Mutating a nanobody against the copper chaperone PCu(A)C

The starting design is a nanobody modelled against the copper chaperone PCu(A)C from Pseudomonadota, which it meets with CDR2, CDR3 and part of its framework. All structures and outcomes here are computed predictions, plausible but untested by experiment.

Target: MLRTLFLATAICLAAMTANAHDYKLGELTIQHPWARASAGMAGAGGAFFTIVNGGASDKLLKAEADVSKVVELHTHIKDGEVMRMRQVPDIDVAGGTETKLQPGGLHVMLIGLKAPLKEGQVFPLTLTFEKAGSVTVEVQVQGVASSQPSHGPAVQDKKQEMQHKGH

Starting design: QVQLVETGGGLVQAGGSLRLSCATSGFTLSKDDSGWYRQAPGKERELVASIFSDGRTYYADSVKGRFTISRDNAKNTISLEMNSLKPDDTAVYYCNIFELGRGFENNWGQGTQVTVSS

Numbering is sequential along each chain, not by an antibody scheme. The binder's framework lies against target Met41 to Gly43, Lys69, Ile111 and Gly112. CDR2 reaches target Glu72 and Arg84 to Gln87, while CDR3 spreads over Ala44, Phe48, Met85 and Met109. Each trial mutates the working design, the best so far. Mutated residues are always the binder's, and their contact partners are the target's.

Trial 1. F52L, F98Q and G103L alter Phe52 in CDR2, which packs against target Ile111, and two CDR3 residues: Phe98, resting on Ala44, Gly45 and Met109, and Gly103, whose backbone hydrogen-bonds to Arg36. The variant ranks far lower. It has no reliable pose, perhaps because two aromatic contacts go at once.

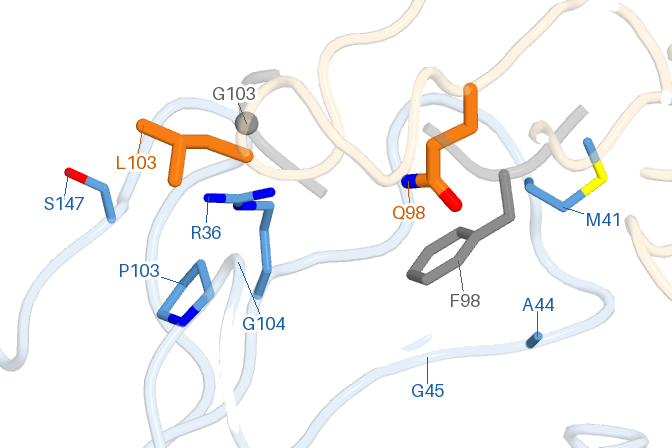
F98Q and G103L near target Arg36, Ala44 and Gly45, with old side chains gray, new ones orange and target residues blue. Throughout, dashed lines are the polar contacts of just the one model drawn; the text counts only contacts that most of the models share.

Trial 2. D54A removes a CDR2 salt bridge to target Arg86. In CDR3, G101L replaces a glycine grazing Gly104, and N106S shortens an asparagine that lies on Gly43 and Ala44 and hydrogen-bonds to the latter's backbone. The set is predicted to be strongly deleterious. Its placement is uncertain, and lost polar contacts may be responsible.

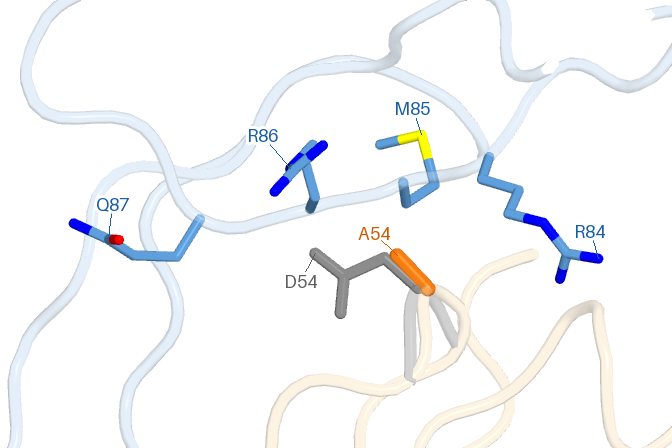
D54A beside target Arg84 to Gln87.

Trial 3. K31D in CDR1 and E99R in CDR3 reverse charges that have no steady partner, while F104M replaces a ring touching target Gly46, Phe48, Pro103 and His107. This variant ranks higher and becomes the working design. Asp31 forms a salt bridge with target Arg84, which also gains a hydrogen bond from the backbone of binder Ser30. Met104 keeps Phe48 and His107, and Arg99 remains unpaired. An acid plausibly suits Arg84 better than lysine does, though no mutation is tested alone.

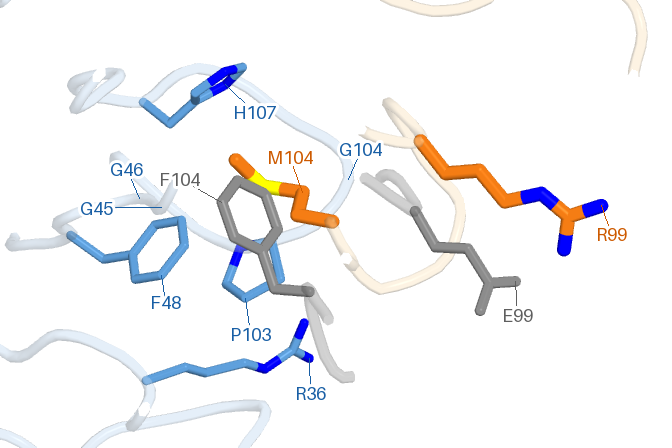
F104M and E99R, with target Phe48, Pro103 and His107.

Trial 4. G101K, N106E and N107D add charges to CDR3, where Gly101 skims target Gly104, Asn106 holds Gly43 and Ala44, and Asn107 has no lasting contact. The result ranks much lower. No dependable pose emerges, although repulsion between the adjacent new acids is conceivable.

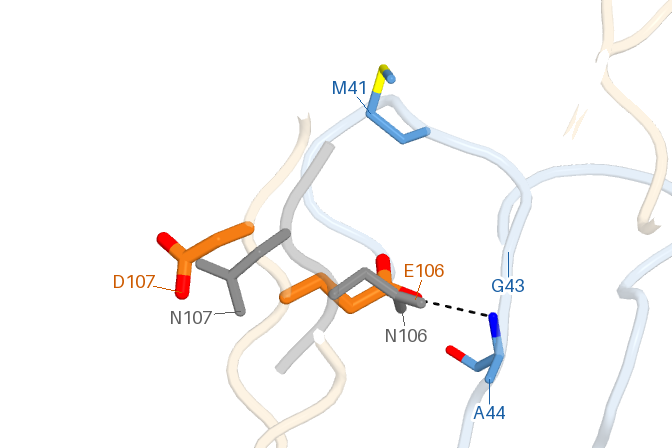
N106E and N107D near target Met41, Gly43 and Ala44.

Trial 5. S30E changes the serine whose backbone bonds to target Arg84, F52I replaces the ring on Ile111, and R56T removes a CDR2 arginine that pairs with Glu72 and touches Gln87. Together they are predicted to be highly deleterious. The arrangement is unresolved, but threonine cannot reproduce arginine's reach or charge.

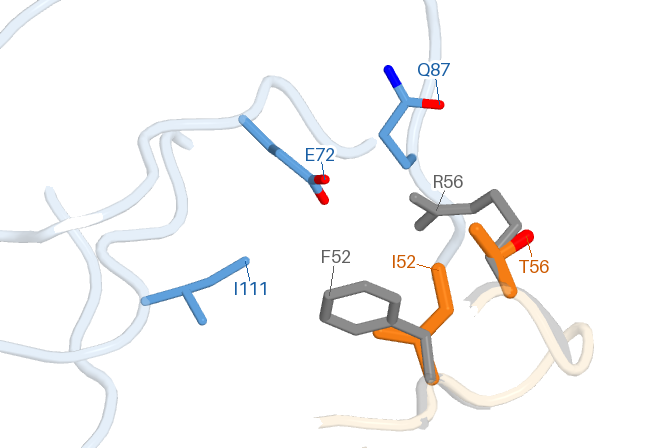
F52I and R56T facing target Glu72, Gln87 and Ile111.

Trial 6. D31R reverses the charge paired with target Arg84, D33S shortens a CDR1 residue against Met109, and M104F restores the ring beside Phe48 and His107. The variant ranks far below the working design. Its contacts cannot be assigned, but Arg31 might repel target Arg84.

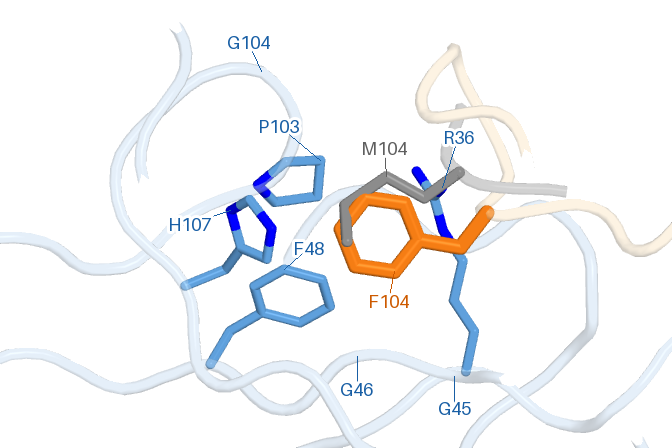
M104F near target Phe48 and His107.

Trial 7. F98L trims the residue on target Ala44, Gly45 and Met109, while M104F and N106W put rings where methionine meets Phe48 and His107 and asparagine meets Gly43 and Ala44. The predicted effect is strongly deleterious. No trustworthy pose remains, possibly because tryptophan crowds the target loop.

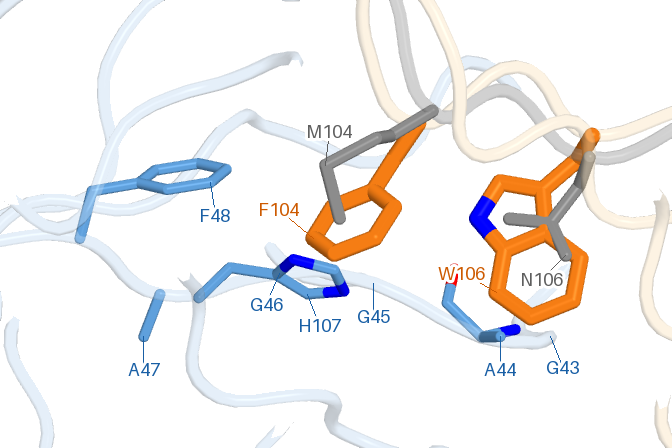
M104F and N106W along target Gly43 to Phe48.

Trial 8. R56H replaces the partner of target Glu72, G101L enlarges the glycine near Gly104, and M104Y changes the methionine on Phe48 and His107. This combination ranks much lower. The model cannot place it securely. Histidine, shorter and mostly uncharged, is probably a poor substitute in the salt bridge.

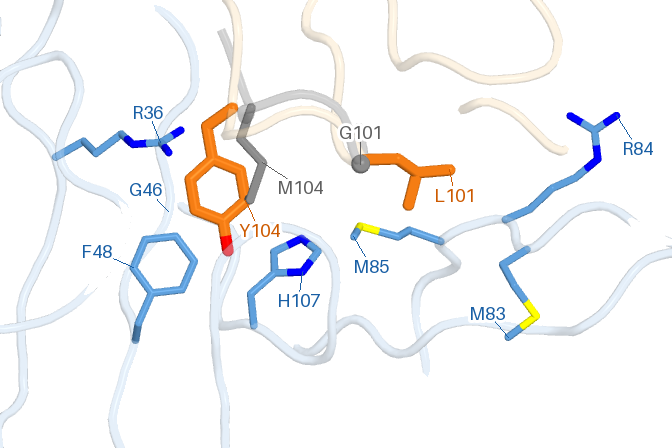
M104Y and G101L, with target Phe48, Met85 and His107.

Trial 9. T57P changes a CDR2 residue with no steady contact, alongside G101K at the glancing contact with target Gly104 and M104F at Phe48 and His107. The variant ranks lower. With the pose in doubt, contacts offer no explanation, though proline could distort the binder's backbone.

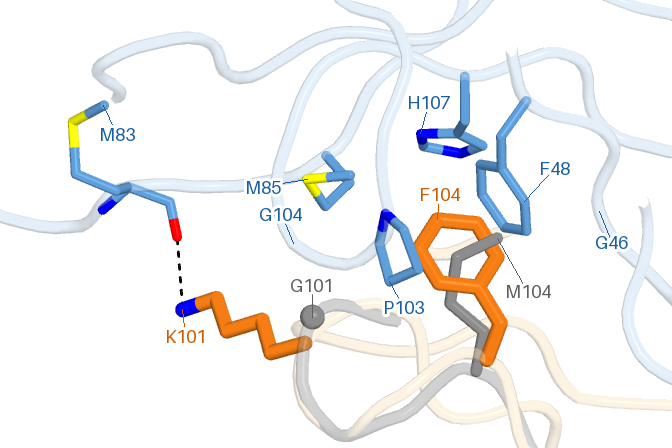
M104F and G101K near target Phe48, Met83 and His107.

Trial 10. D33K, S53M and G103Q lengthen three residues: Asp33 lies on target Met109, Ser53 hydrogen-bonds to the backbone of Met85, and Gly103 bonds through its own backbone to Arg36. They are predicted to be severely deleterious. No clear arrangement results, and the added bulk may not fit.

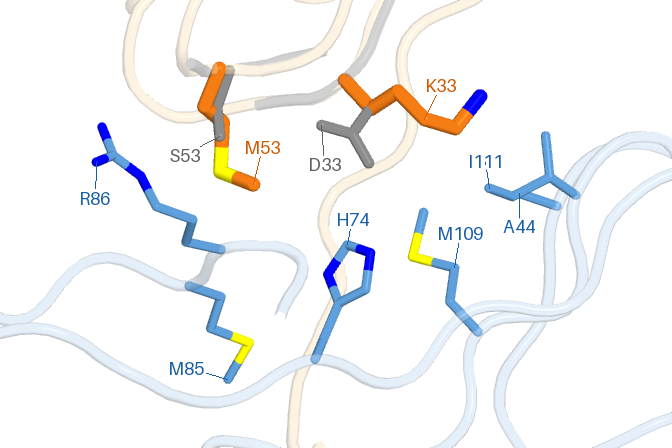
D33K and S53M near target Met85 and Met109.

Trial 11. F52L shrinks the contact with target Ile111, D54N neutralizes a residue now only brushing Arg86, and L100F enlarges a CDR3 leucine on Met85 and Met109. This design ranks lower. Its pose is unreliable, but since the hydrophobic swaps preserve chemistry, shape may be what matters.

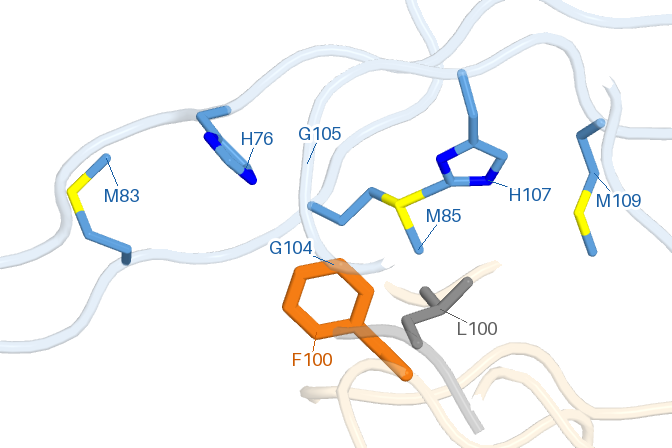
L100F among target Met83, Met85 and Met109.

Trial 12. S53K replaces the serine bonded to target Met85, G101Y the glycine skimming Gly104, and N106Q the asparagine on Gly43 and Ala44. A large deleterious effect is predicted. The variant finds no convincing position, and Lys53 might sit poorly near target Arg84 and Arg86.

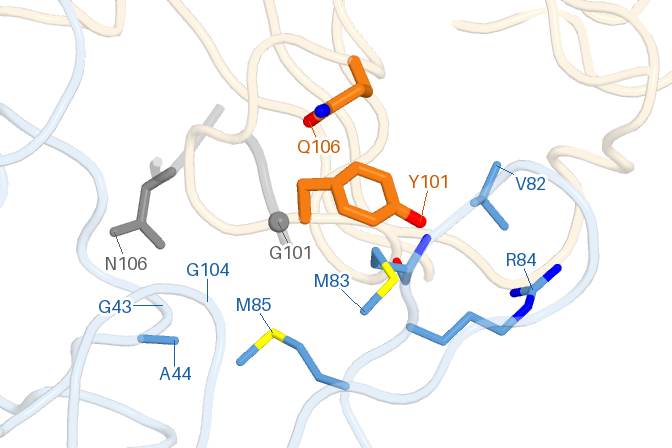
G101Y and N106Q, with target Gly43, Ala44 and Val82 to Met85.

Trial 13. F98L, G101K and N106E combine in CDR3, where Phe98 covers target Ala44, Gly45 and Met109, Gly101 grazes Gly104, and Asn106 holds Gly43 and Ala44. The variant ranks far higher and is carried forward. The pose shifts: Lys101 forms a salt bridge with target Asp79 and lies along Val82 and Arg84, Glu106 hydrogen-bonds to the backbones of Gly43 and Ala44, and Leu98 keeps only Ala44. Binder Leu100 gains a backbone hydrogen bond with target Met85, while the bonds from binder Ser30 and Gly103 disappear. All three mutations appeared earlier in lower-ranking variants, so the benefit seems to depend on context. The smaller Leu98 may permit the shift that the new polar contacts require.

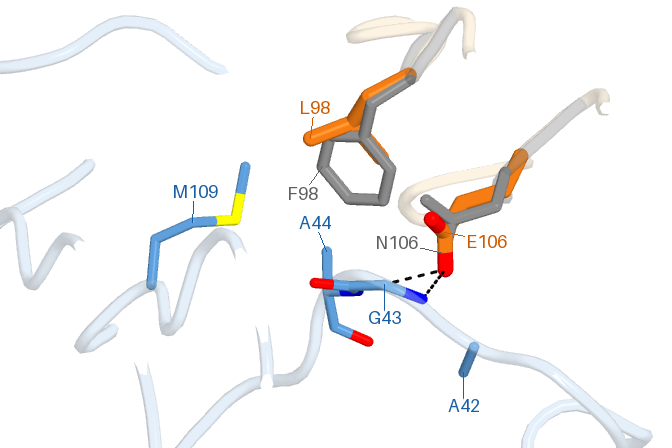
N106E and F98L beside target Ala42 to Ala44 and Met109.

Trial 14. D31N and R99H alter residues now marginally touching target Arg84 and Met85, respectively, and F52Y adds a hydroxyl to the ring on Ile111. The result ranks far lower. Its contacts are uncertain, but that hydrophobic spot may accommodate a hydroxyl poorly.

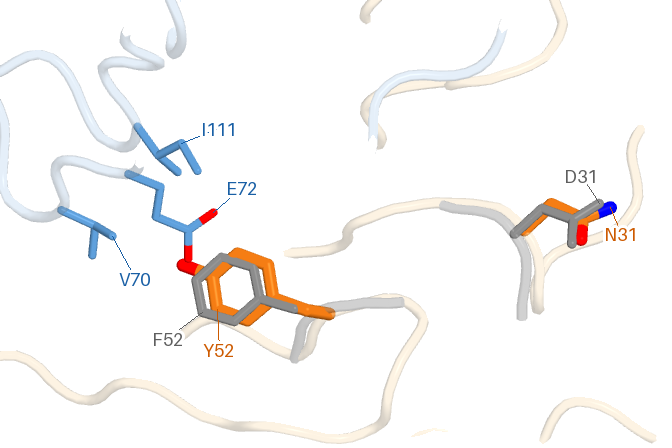
F52Y and D31N, with target Val70, Glu72 and Ile111.

Trial 15. K101G removes the lysine paired with target Asp79, M104E charges a residue now on Gly45, Gly46, Met85 and Met109, and E106Q neutralizes the acid at Ala42 to Ala44. These mutations are predicted to be strongly deleterious. The pose is no longer defined, as might follow from losing a salt bridge and placing an acid among methionines.

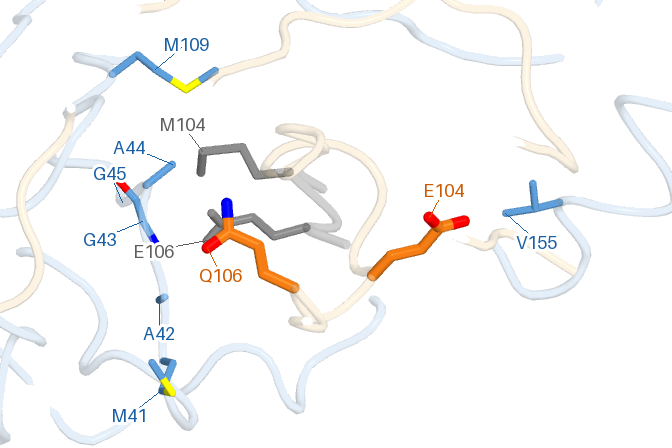
E106Q and M104E near target Ala42 to Gly45 and Met109.

Trial 16. F27L in CDR1 and G103T in CDR3 change residues without steady contacts, while R102G removes a side chain resting on target Val82. The set is predicted to be beneficial and is kept. Gly102 makes a backbone-to-backbone hydrogen bond with target Met83, and binder Arg45 gains a bond to the backbone of target Ala42. Leu27 and Thr103 still lack partners. Glycine's flexibility may help CDR3 align with the target strand, though its contribution is not isolated.

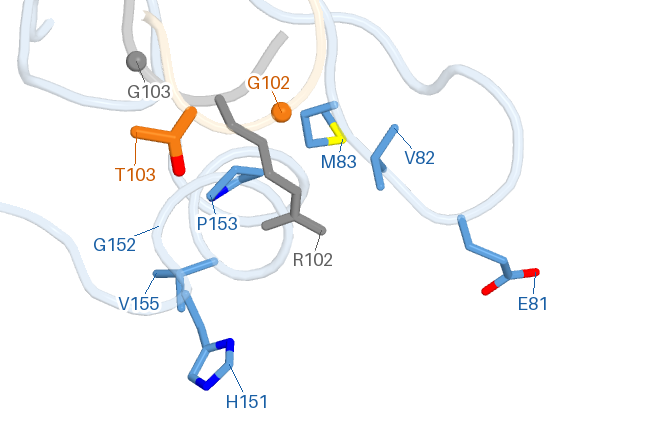
R102G and G103T near target Glu81 to Met83.

Trial 17. T103G changes a residue with no steady partner, M104F the methionine on target Met85 and Met109, and E106W the glutamate bonded to Gly43 and Ala44. The variant ranks much lower. It cannot be placed reliably, and tryptophan lacks the carboxylate that presumably accepts those hydrogen bonds.

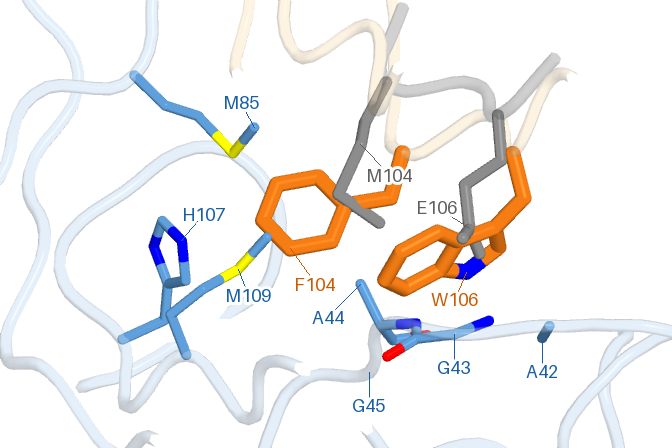
M104F and E106W, with target Gly43, Ala44, Met85 and Met109.

The best design comes from trial 16 and ranks far higher than the start, with a confidently modelled interface. It carries F27L, K31D, F98L, E99R, G101K, R102G, G103T, F104M and N106E.

Final design: QVQLVETGGGLVQAGGSLRLSCATSGLTLSDDDSGWYRQAPGKERELVASIFSDGRTYYADSVKGRFTISRDNAKNTISLEMNSLKPDDTAVYYCNILRLKGTMEENWGQGTQVTVSS

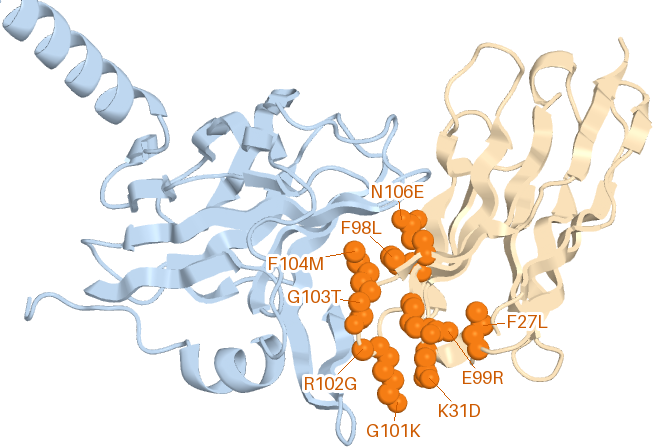
The final complex, with the target pale blue, the binder pale orange and side chains that differ from the start as orange spheres.

The predictions favor a CDR3 that pairs its backbone with target Met83 and Met85, through binder Gly102 and Leu100. Around these they favor lysine at 101 for target Asp79, glutamate at 106 for the backbone of Gly43 and Ala44, and moderate-sized hydrophobic side chains: leucine at 98 on Ala44 and methionine at 104 on Met85 and Met109.

Elsewhere they favor keeping binder Phe52 and Leu47 on target Ile111, Tyr58 on Val70, and the salt bridges from Arg56 to Glu72 and Glu46 to Lys69. Binder Tyr37, Arg45, Tyr94 and Trp108 enclose the target's Met41 to Gly43 loop. The changes to avoid appear to be replacing Phe52 or Arg56, enlarging Ser53, putting a ring or acid back in place of Met104, and placing tryptophan at 106. Because mutations always came in groups, these preferences are inferences and may not hold singly.